Mutating a nanobody against an HMA domain-containing protein from Porphyromonas macacae

The surface this nanobody covered was mostly a face of β-strands, with a helix and loops alongside. On the strands, the target's hydrophobic Ile36, Leu41 and Ile43 sat among the charged Glu5, Lys32, Arg34 and Asp45. Leu37, Lys38 and Glu39 formed one border, and the stretch from Glu14 to Arg22 another.

Target sequence: MEQKEFTVKGMMCEGCSGAVERVVSSLSGVQKARVILKEALLIVDYNPQTVSPESIARAVSDAGYEMIL

Starting nanobody: QVQLVESGGGLVQPGGSLRLSCAASGSIADYVITGWYRQAPGKQRELVAHIQDGVSTNYADSVKGRFTISRDNAKNTVYLQMNSLKPEDTAVYYCNEEVFVRDPLTGRIQREDDSWGQGTQVTVSS

A model of the two together, with the target as the first chain:
Amino acid sequence: MEQKEFTVKGMMCEGCSGAVERVVSSLSGVQKARVILKEALLIVDYNPQTVSPESIARAVSDAGYEMIL
Amino acid sequence: QVQLVESGGGLVQPGGSLRLSCAASGSIADYVITGWYRQAPGKQRELVAHIQDGVSTNYADSVKGRFTISRDNAKNTVYLQMNSLKPEDTAVYYCNEEVFVRDPLTGRIQREDDSWGQGTQVTVSS
């Protein structure tokens, strides 16, 4: 398990952080995802052998936001 | 250690209301997220609602429009107002506090261990 923080742009609405958290948490290999809205950060606990930061970024992009690697 | 104390559970008829309270001892942290989770018999614990910075709220779809999470900073207490209760809301409700601290050497934000309350039973039955 690794814990990493990623910048996510575009979370400007109420509920945006919840949408990002839900889509990332649904990925296989992600144990927990939490957005710190004031920092525009996504904190993810994940298994790097099952899921990659690139896959997480794709899920965030599909939800309409931009994760910076 | 931070202690979380839940109260306000009980037995209520369908359509009724309850207000749960979660009193915290106050954490020293850069960010604190307080939430309510519930676990029905035979099911996994699920998020009901959480609140960040006293104003940023998120709800499970099953409770939107019926439940309201709020925070009283003076009392360091988080409330869950539950209206229009249904038998499906029957569960043990747990308060959770997630704490995040910025490492001054690296500048990175890290999650500390979660704190959980003991749970309060909510039963919705005619």

Numbering runs sequentially along each chain, without an antibody scheme. Every structure and binding outcome here was computed, and none was measured. Each variant was built on the best design so far, the incumbent, and compared with it. All mutations are in the nanobody.

Variant 1. Y31L/F100N, placed in the starting design, shifted predicted binding unfavorably. Tyr31 in CDR1 had packed against target Ile36, Lys38 and Glu39 and hydrogen-bonded to Glu39. Phe100 in CDR3 had covered target Arg34, Ile36 and Ile43. The variant could not be placed reliably, perhaps because losing both rings left too little to cover Ile36.

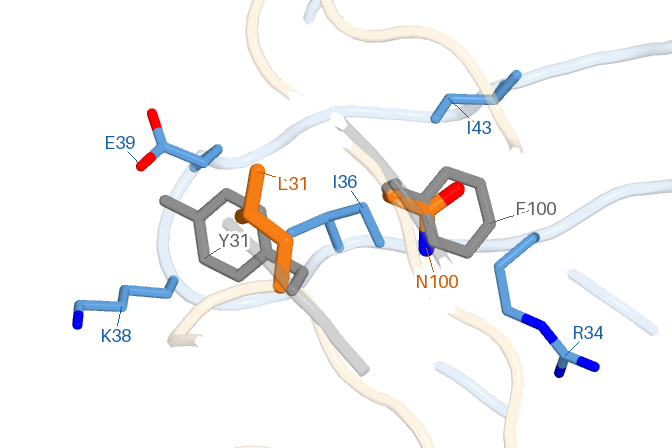
Y31L/F100N near target Arg34, Ile36, Lys38, Glu39 and Ile43, with old side chains gray, new ones orange and target residues blue. Only one of the repeated predictions is pictured each time, with dashes for its possible hydrogen bonds; the text goes by what most predictions agree on, which may be fewer bonds.

Variant 2. The D53A/F100Y mutations left predicted affinity about unchanged, so the starting design stayed. Tyr100 covered the same target residues as phenylalanine, suggesting that either ring fits. In CDR2, Ala53 gave up the aspartate's packing on target Lys38. That loss was apparently tolerable, as were the losses of contact by nanobody His50 and Arg111.

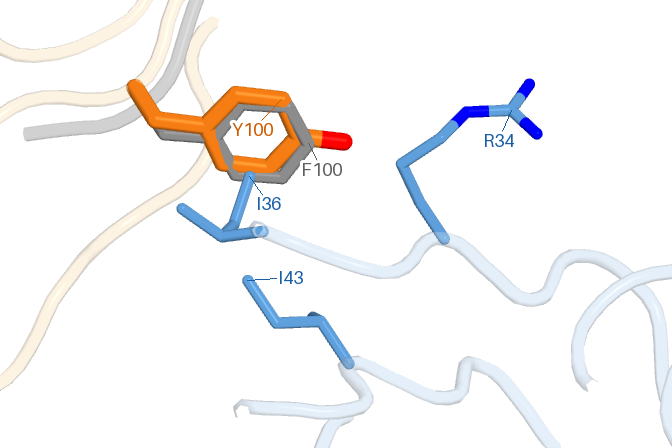
F100Y beside target Arg34, Ile36 and Ile43.

Variant 3. Predicted engagement by the I33V/Q110Y variant intensified, and it became the incumbent. Val33 in CDR1 rested on target Arg34 as isoleucine had, and Tyr110 in CDR3 only grazed target Gln3, like the glutamine before it. Nanobody Lys64 no longer sat near the like-charged target Arg22, but His50 stopped packing on target Arg34. These contacts offered no clear explanation.

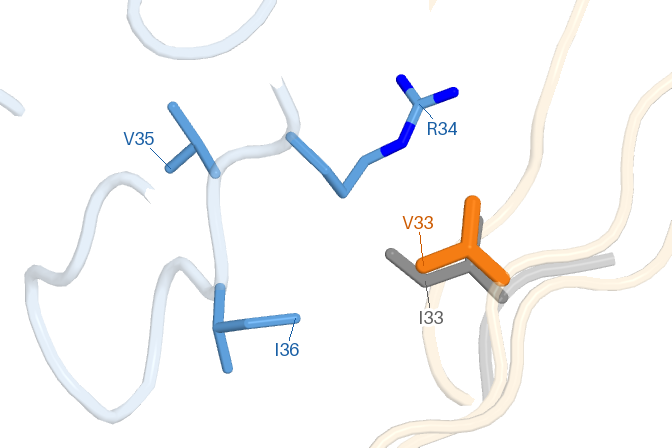
I33V beside target Arg34, Val35 and Ile36.

Variant 4. R102L/R111G/D114N looked like a downgrade in silico. These CDR3 mutations removed the salt bridges from Arg102 to target Glu39, Arg111 to target Asp45, and Asp114 to target Lys32. Gly111 kept the backbone hydrogen bond to target Gln3 but had no side chain to lay against Lys32. Lost charge pairing and packing plausibly both contributed.

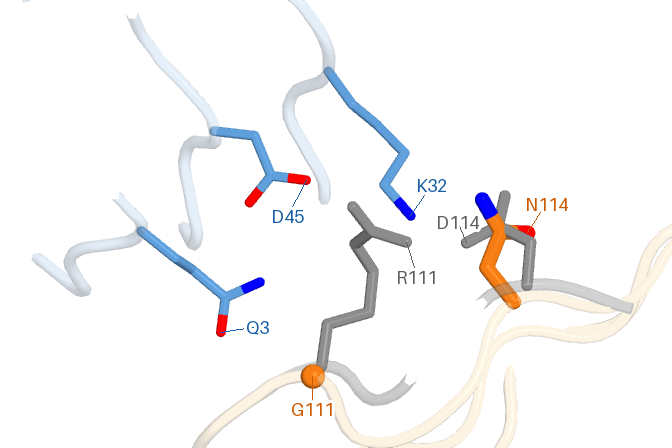
R111G/D114N near target Gln3, Lys32 and Asp45.

Variant 5. The I109V/R111Y variant was predicted to gain affinity and took over as incumbent. Val109 kept the backbone hydrogen bond to target Glu5 and the packing on Leu41 and Ile43, though it no longer reached Glu39. Tyr111 still held target Gln3 through its backbone and packed on Lys32, giving up the Asp45 salt bridge. A neutral ring may suit this spot because it covers the lysine without setting another positive charge beside it. Elsewhere, nanobody Asn58 gained packing on target Gly18, and His50 lost its hydrogen bonds to target Glu21 and Arg34.

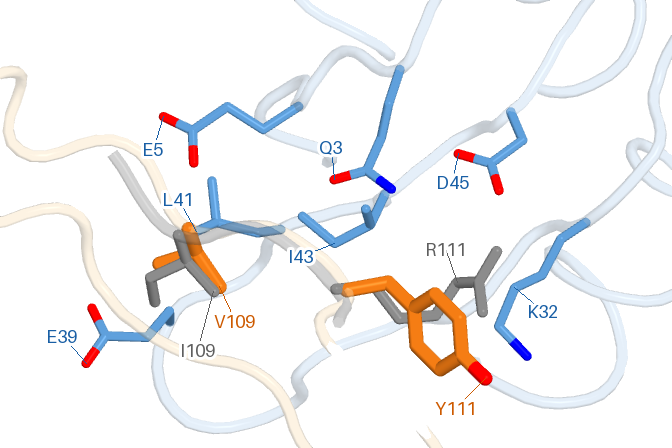
I109V/R111Y among target Gln3, Glu5, Lys32, Glu39, Leu41, Ile43 and Asp45.

Variant 6. The V99R/E112S variant probably bound better, by the prediction, and was carried forward. Neither CDR3 position touched the target consistently, before or after. Nanobody Ser56 gained a hydrogen bond to target Glu14, while Tyr31 and Asp53 loosened their hold on target Lys38. Any benefit was presumably indirect, perhaps through loop shape or overall charge.

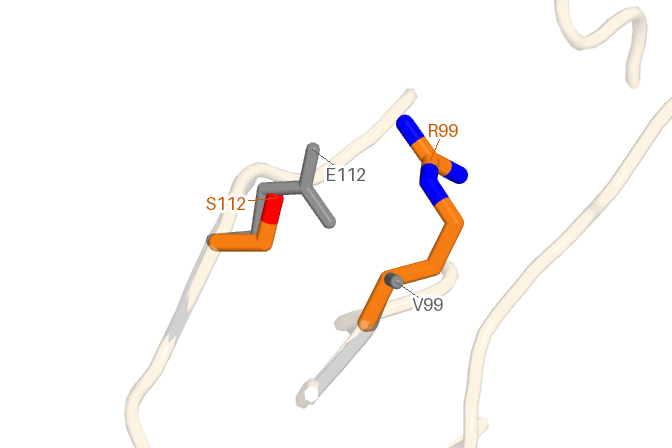
V99R/E112S, with no target residue close enough to draw.

Variant 7. Adding S56I/G107D shifted modelled binding very unfavorably. Ile56 in CDR2 traded serine's hydrogen bond to target Glu14 for packing on Leu37. Asp107 in CDR3 only brushed target Glu5, as glycine had, but brought a negative charge near that acid and may have restricted the loop's backbone. Either mutation could have been responsible.

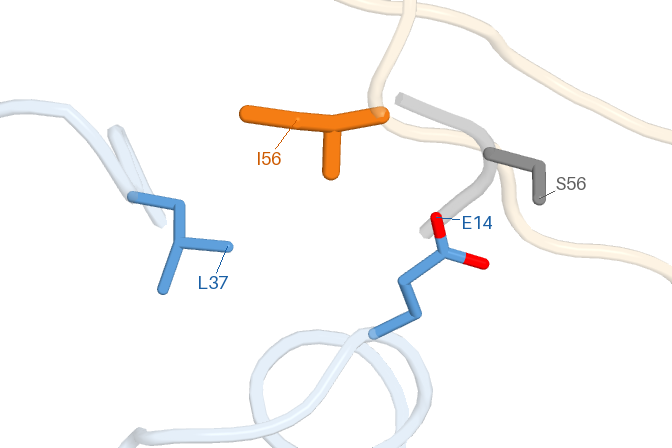
S56I beside target Glu14 and Leu37.

Variant 8. The Q52G/Y110H mutations severely compromised predicted affinity. Gln52 in CDR2 had hydrogen-bonded to the backbone of target Val35 and Leu37, which glycine could not reach. His110 remained peripheral, skimming target Gln3 and Ile43, so the missing glutamine was the likelier cause. Nanobody Ser56, Asn58 and Tyr111 also lost contacts, and new ones from His50 and Asp53 did not compensate.

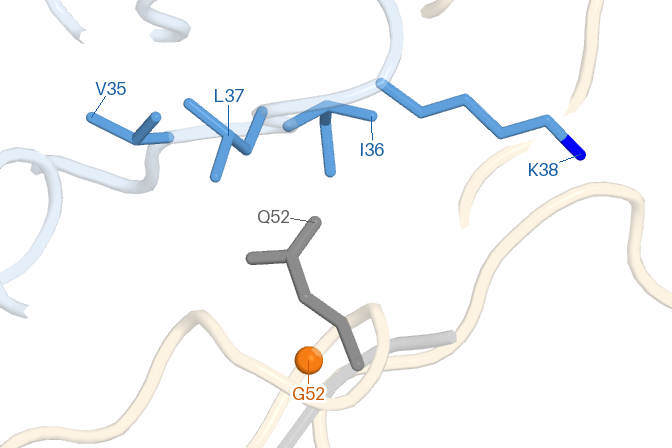
Q52G beside target Val35, Ile36, Leu37 and Lys38.

Variant 9. Computed engagement by the D53E/R108W variant waned sharply. Asp53 had only grazed target Lys38, and Glu53 found no lasting partner. Trp108 in CDR3 packed on target Glu5 as arginine had, but without a complementary charge. That change and the loss of nanobody Ser56's bond to target Glu14 may have mattered, though the contacts hardly explained so large a drop.

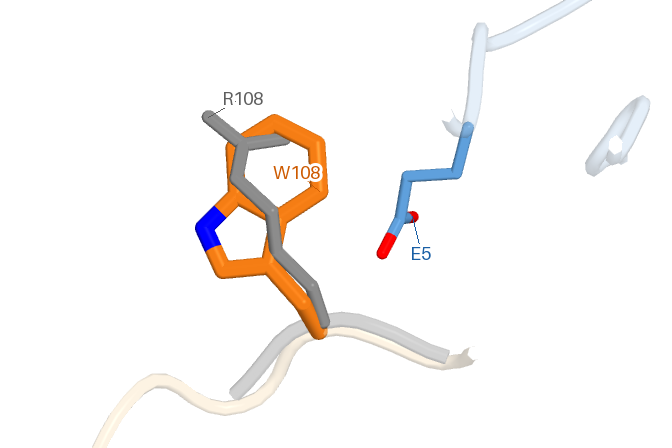
R108W beside target Glu5.

Variant 10. Y31R/V33R looked like a major downgrade in silico. Tyr31 had been packing on target Ile36 and Glu39, and Val33 on target Arg34. No trustworthy pose emerged for the variant. Arginines here would plausibly face repulsion from target Lys38 and Arg34, and position 33 may lack room for so long a side chain.

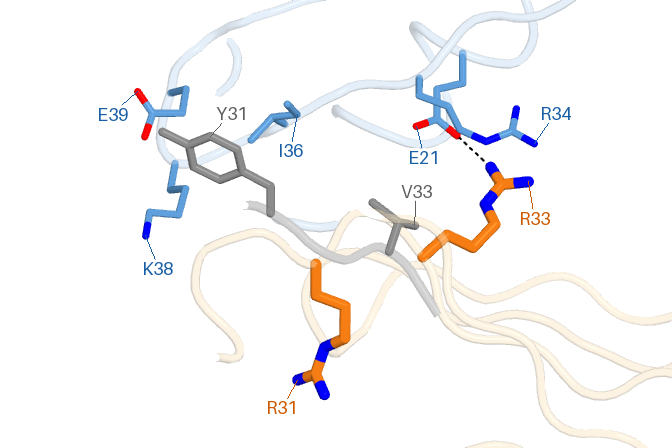
Y31R/V33R near target Glu21, Arg34, Ile36, Lys38 and Glu39.

Variant 11. The D53Y/V109Y variant was expected to lose much of its affinity. Asp53 had been marginal, whereas Val109 had nestled against target Leu41 and Ile43. The complex again could not be modelled with confidence. Since isoleucine and valine had both fitted at 109, tyrosine may have been too bulky, although Tyr53 could not be ruled out.

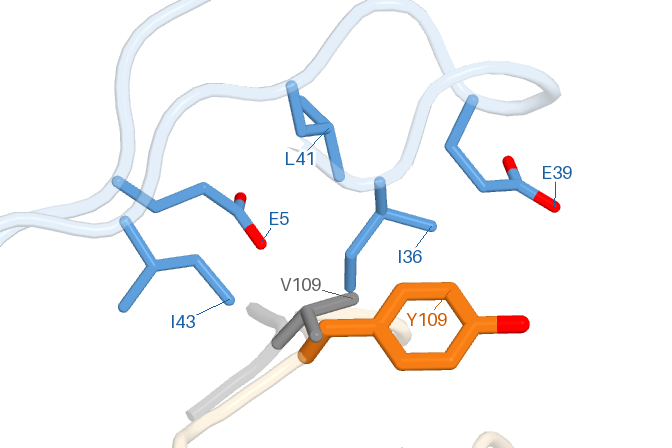
V109Y among target Glu5, Ile36, Glu39, Leu41 and Ile43.

Variant 12. The N58G/Y111D variant probably bound far worse, according to the modelling. Gly58 in CDR2 gave up asparagine's packing on target Gly18 and hydrogen bond to Arg22. Asp111 formed salt bridges with target Lys32 and Arg34, but the backbone bond to Gln3 and the packing on Lys32 disappeared, as did nanobody Arg108's packing on target Glu5. The new charge pairs apparently could not make up for these losses.

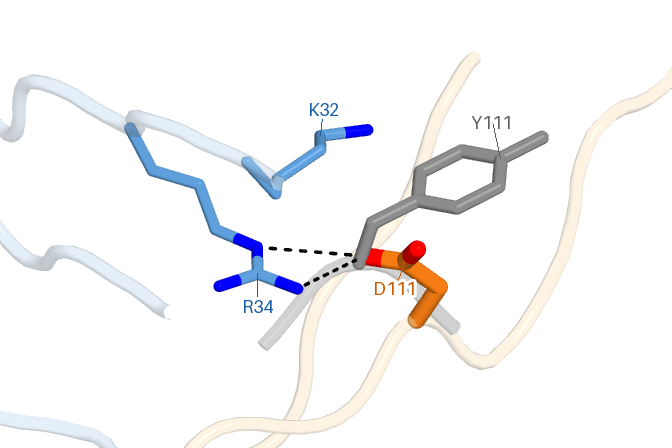
Y111D near target Lys32 and Arg34, with the old binder laid onto the new pose.

Variant 13. S56N/R108N, placed in the incumbent, shifted predicted binding unfavorably. Asn56 exchanged the hydrogen bond to target Glu14 for one to Ser17 and packed on Leu37. Asn108 still lay against target Glu5 but, like tryptophan earlier, offered no positive charge. Nanobody His50 regained its hydrogen bonds to target Glu21 and Arg34, as in variant 7, again without rescuing the design.

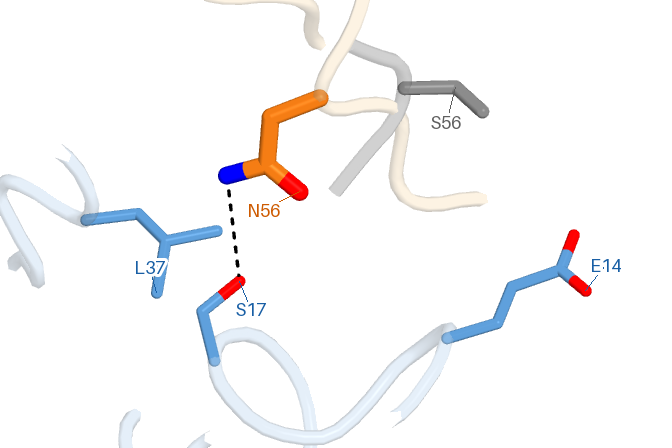
S56N beside target Glu14, Ser17 and Leu37.

Variant 14. The Y31A/F100R mutations badly compromised computed affinity. Ala31 lost the tyrosine's hold on target Ile36 and Glu39, while Arg100 kept Ile36 but no longer covered target Arg34 or Ile43. The nanobody shifted on the target, gaining a salt bridge from its Asp61 to target Arg22 but losing contacts through Val33, Gln52 and Asn58. As in variant 1, the rings seemed to matter for holding the pose.

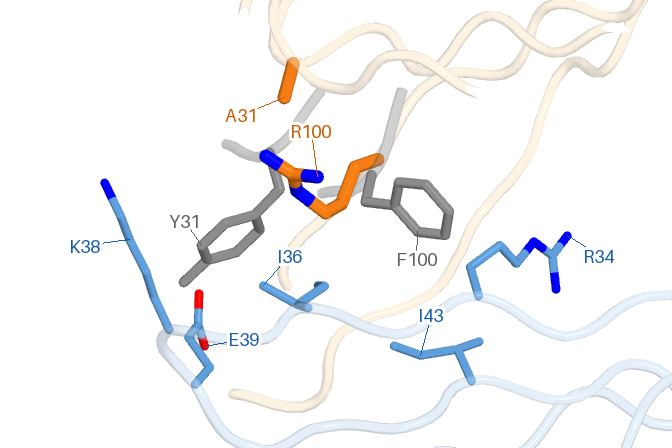
Y31A/F100R near target Arg34, Ile36, Lys38, Glu39 and Ile43.

Variant 15. Predicted engagement by the Y31D/R108K variant fell steeply. No dependable pose was found, so the new contacts were unknown. Lys108 preserved the charge that had faced target Glu5. Asp31 was the stronger suspect, because it removed the ring from target Ile36 and would put an acid near Glu39.

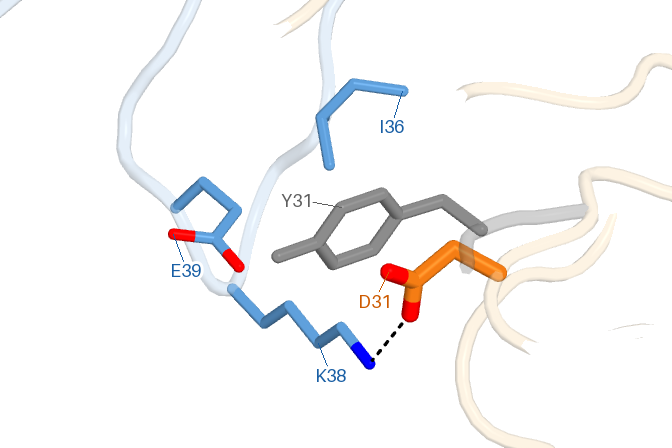
Y31D beside target Ile36, Lys38 and Glu39.

Variant 16. V33I/V101Y/P104S looked like an upgrade in silico and became the incumbent. The restored Ile33 packed on target Arg34 as valine had, and CDR3 positions 101 and 104 made no sustained target contact before or after. Nanobody His50 and Glu98 gained packing on Arg34, and Tyr31 on target Lys38, while Asn58 left target Gly18. Closer packing around Arg34 may have helped, but no single mutation could be credited.

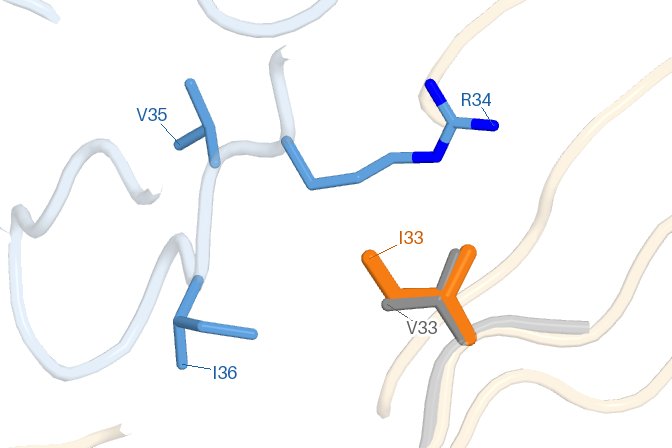
V33I beside target Arg34, Val35 and Ile36.

Variant 16 was the best design overall, with a confidently modelled interface and predicted binding far better than the start. It carried V99R/V101Y/P104S/I109V/Q110Y/R111Y/E112S, all in CDR3, with position 33 back at isoleucine.

Final nanobody: QVQLVESGGGLVQPGGSLRLSCAASGSIADYVITGWYRQAPGKQRELVAHIQDGVSTNYADSVKGRFTISRDNAKNTVYLQMNSLKPEDTAVYYCNEERFYRDSLTGRVYYSDDSWGQGTQVTVSS

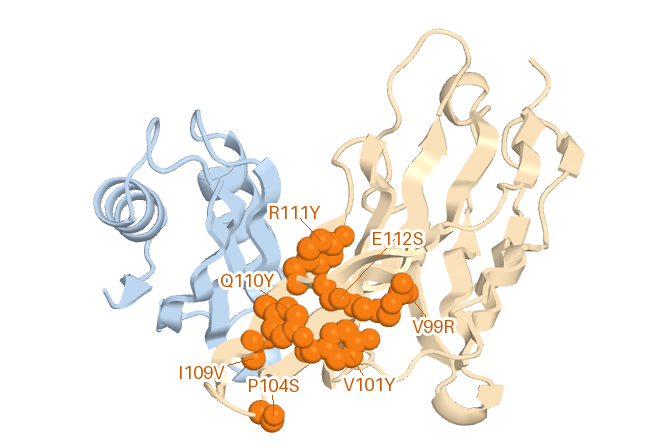
The final complex, with the target pale blue, the nanobody pale orange and side chains that differ from the start as orange spheres.

Mutations always came in groups, so preferences at single positions are inferences. The predictions favored aromatic cover for target Ile36, from tyrosine at nanobody position 31 and phenylalanine or tyrosine at 100. They favored valine or isoleucine at 33 against target Arg34, and at 109 against target Leu41 and Ile43. Backbone hydrogen bonds from nanobody 109 and 111 to target Glu5 and Gln3 held CDR3 in place, with tyrosine at 111 lying on target Lys32.

Around that core, the favored design kept Gln52 bonded to the backbone of target Val35 and Leu37, and Asn58 bonded to target Arg22. Nanobody Glu98 paired with target Lys32 and Arg34, Arg102 paired with target Glu39, and Arg108 rested on target Glu5. The predictions disfavored variants that removed the ring at 31 or 100, put arginine at 33 or tyrosine at 109, cut 52 or 58 to glycine, replaced Ser56 or Arg108, or traded the packing at 111 for salt bridges.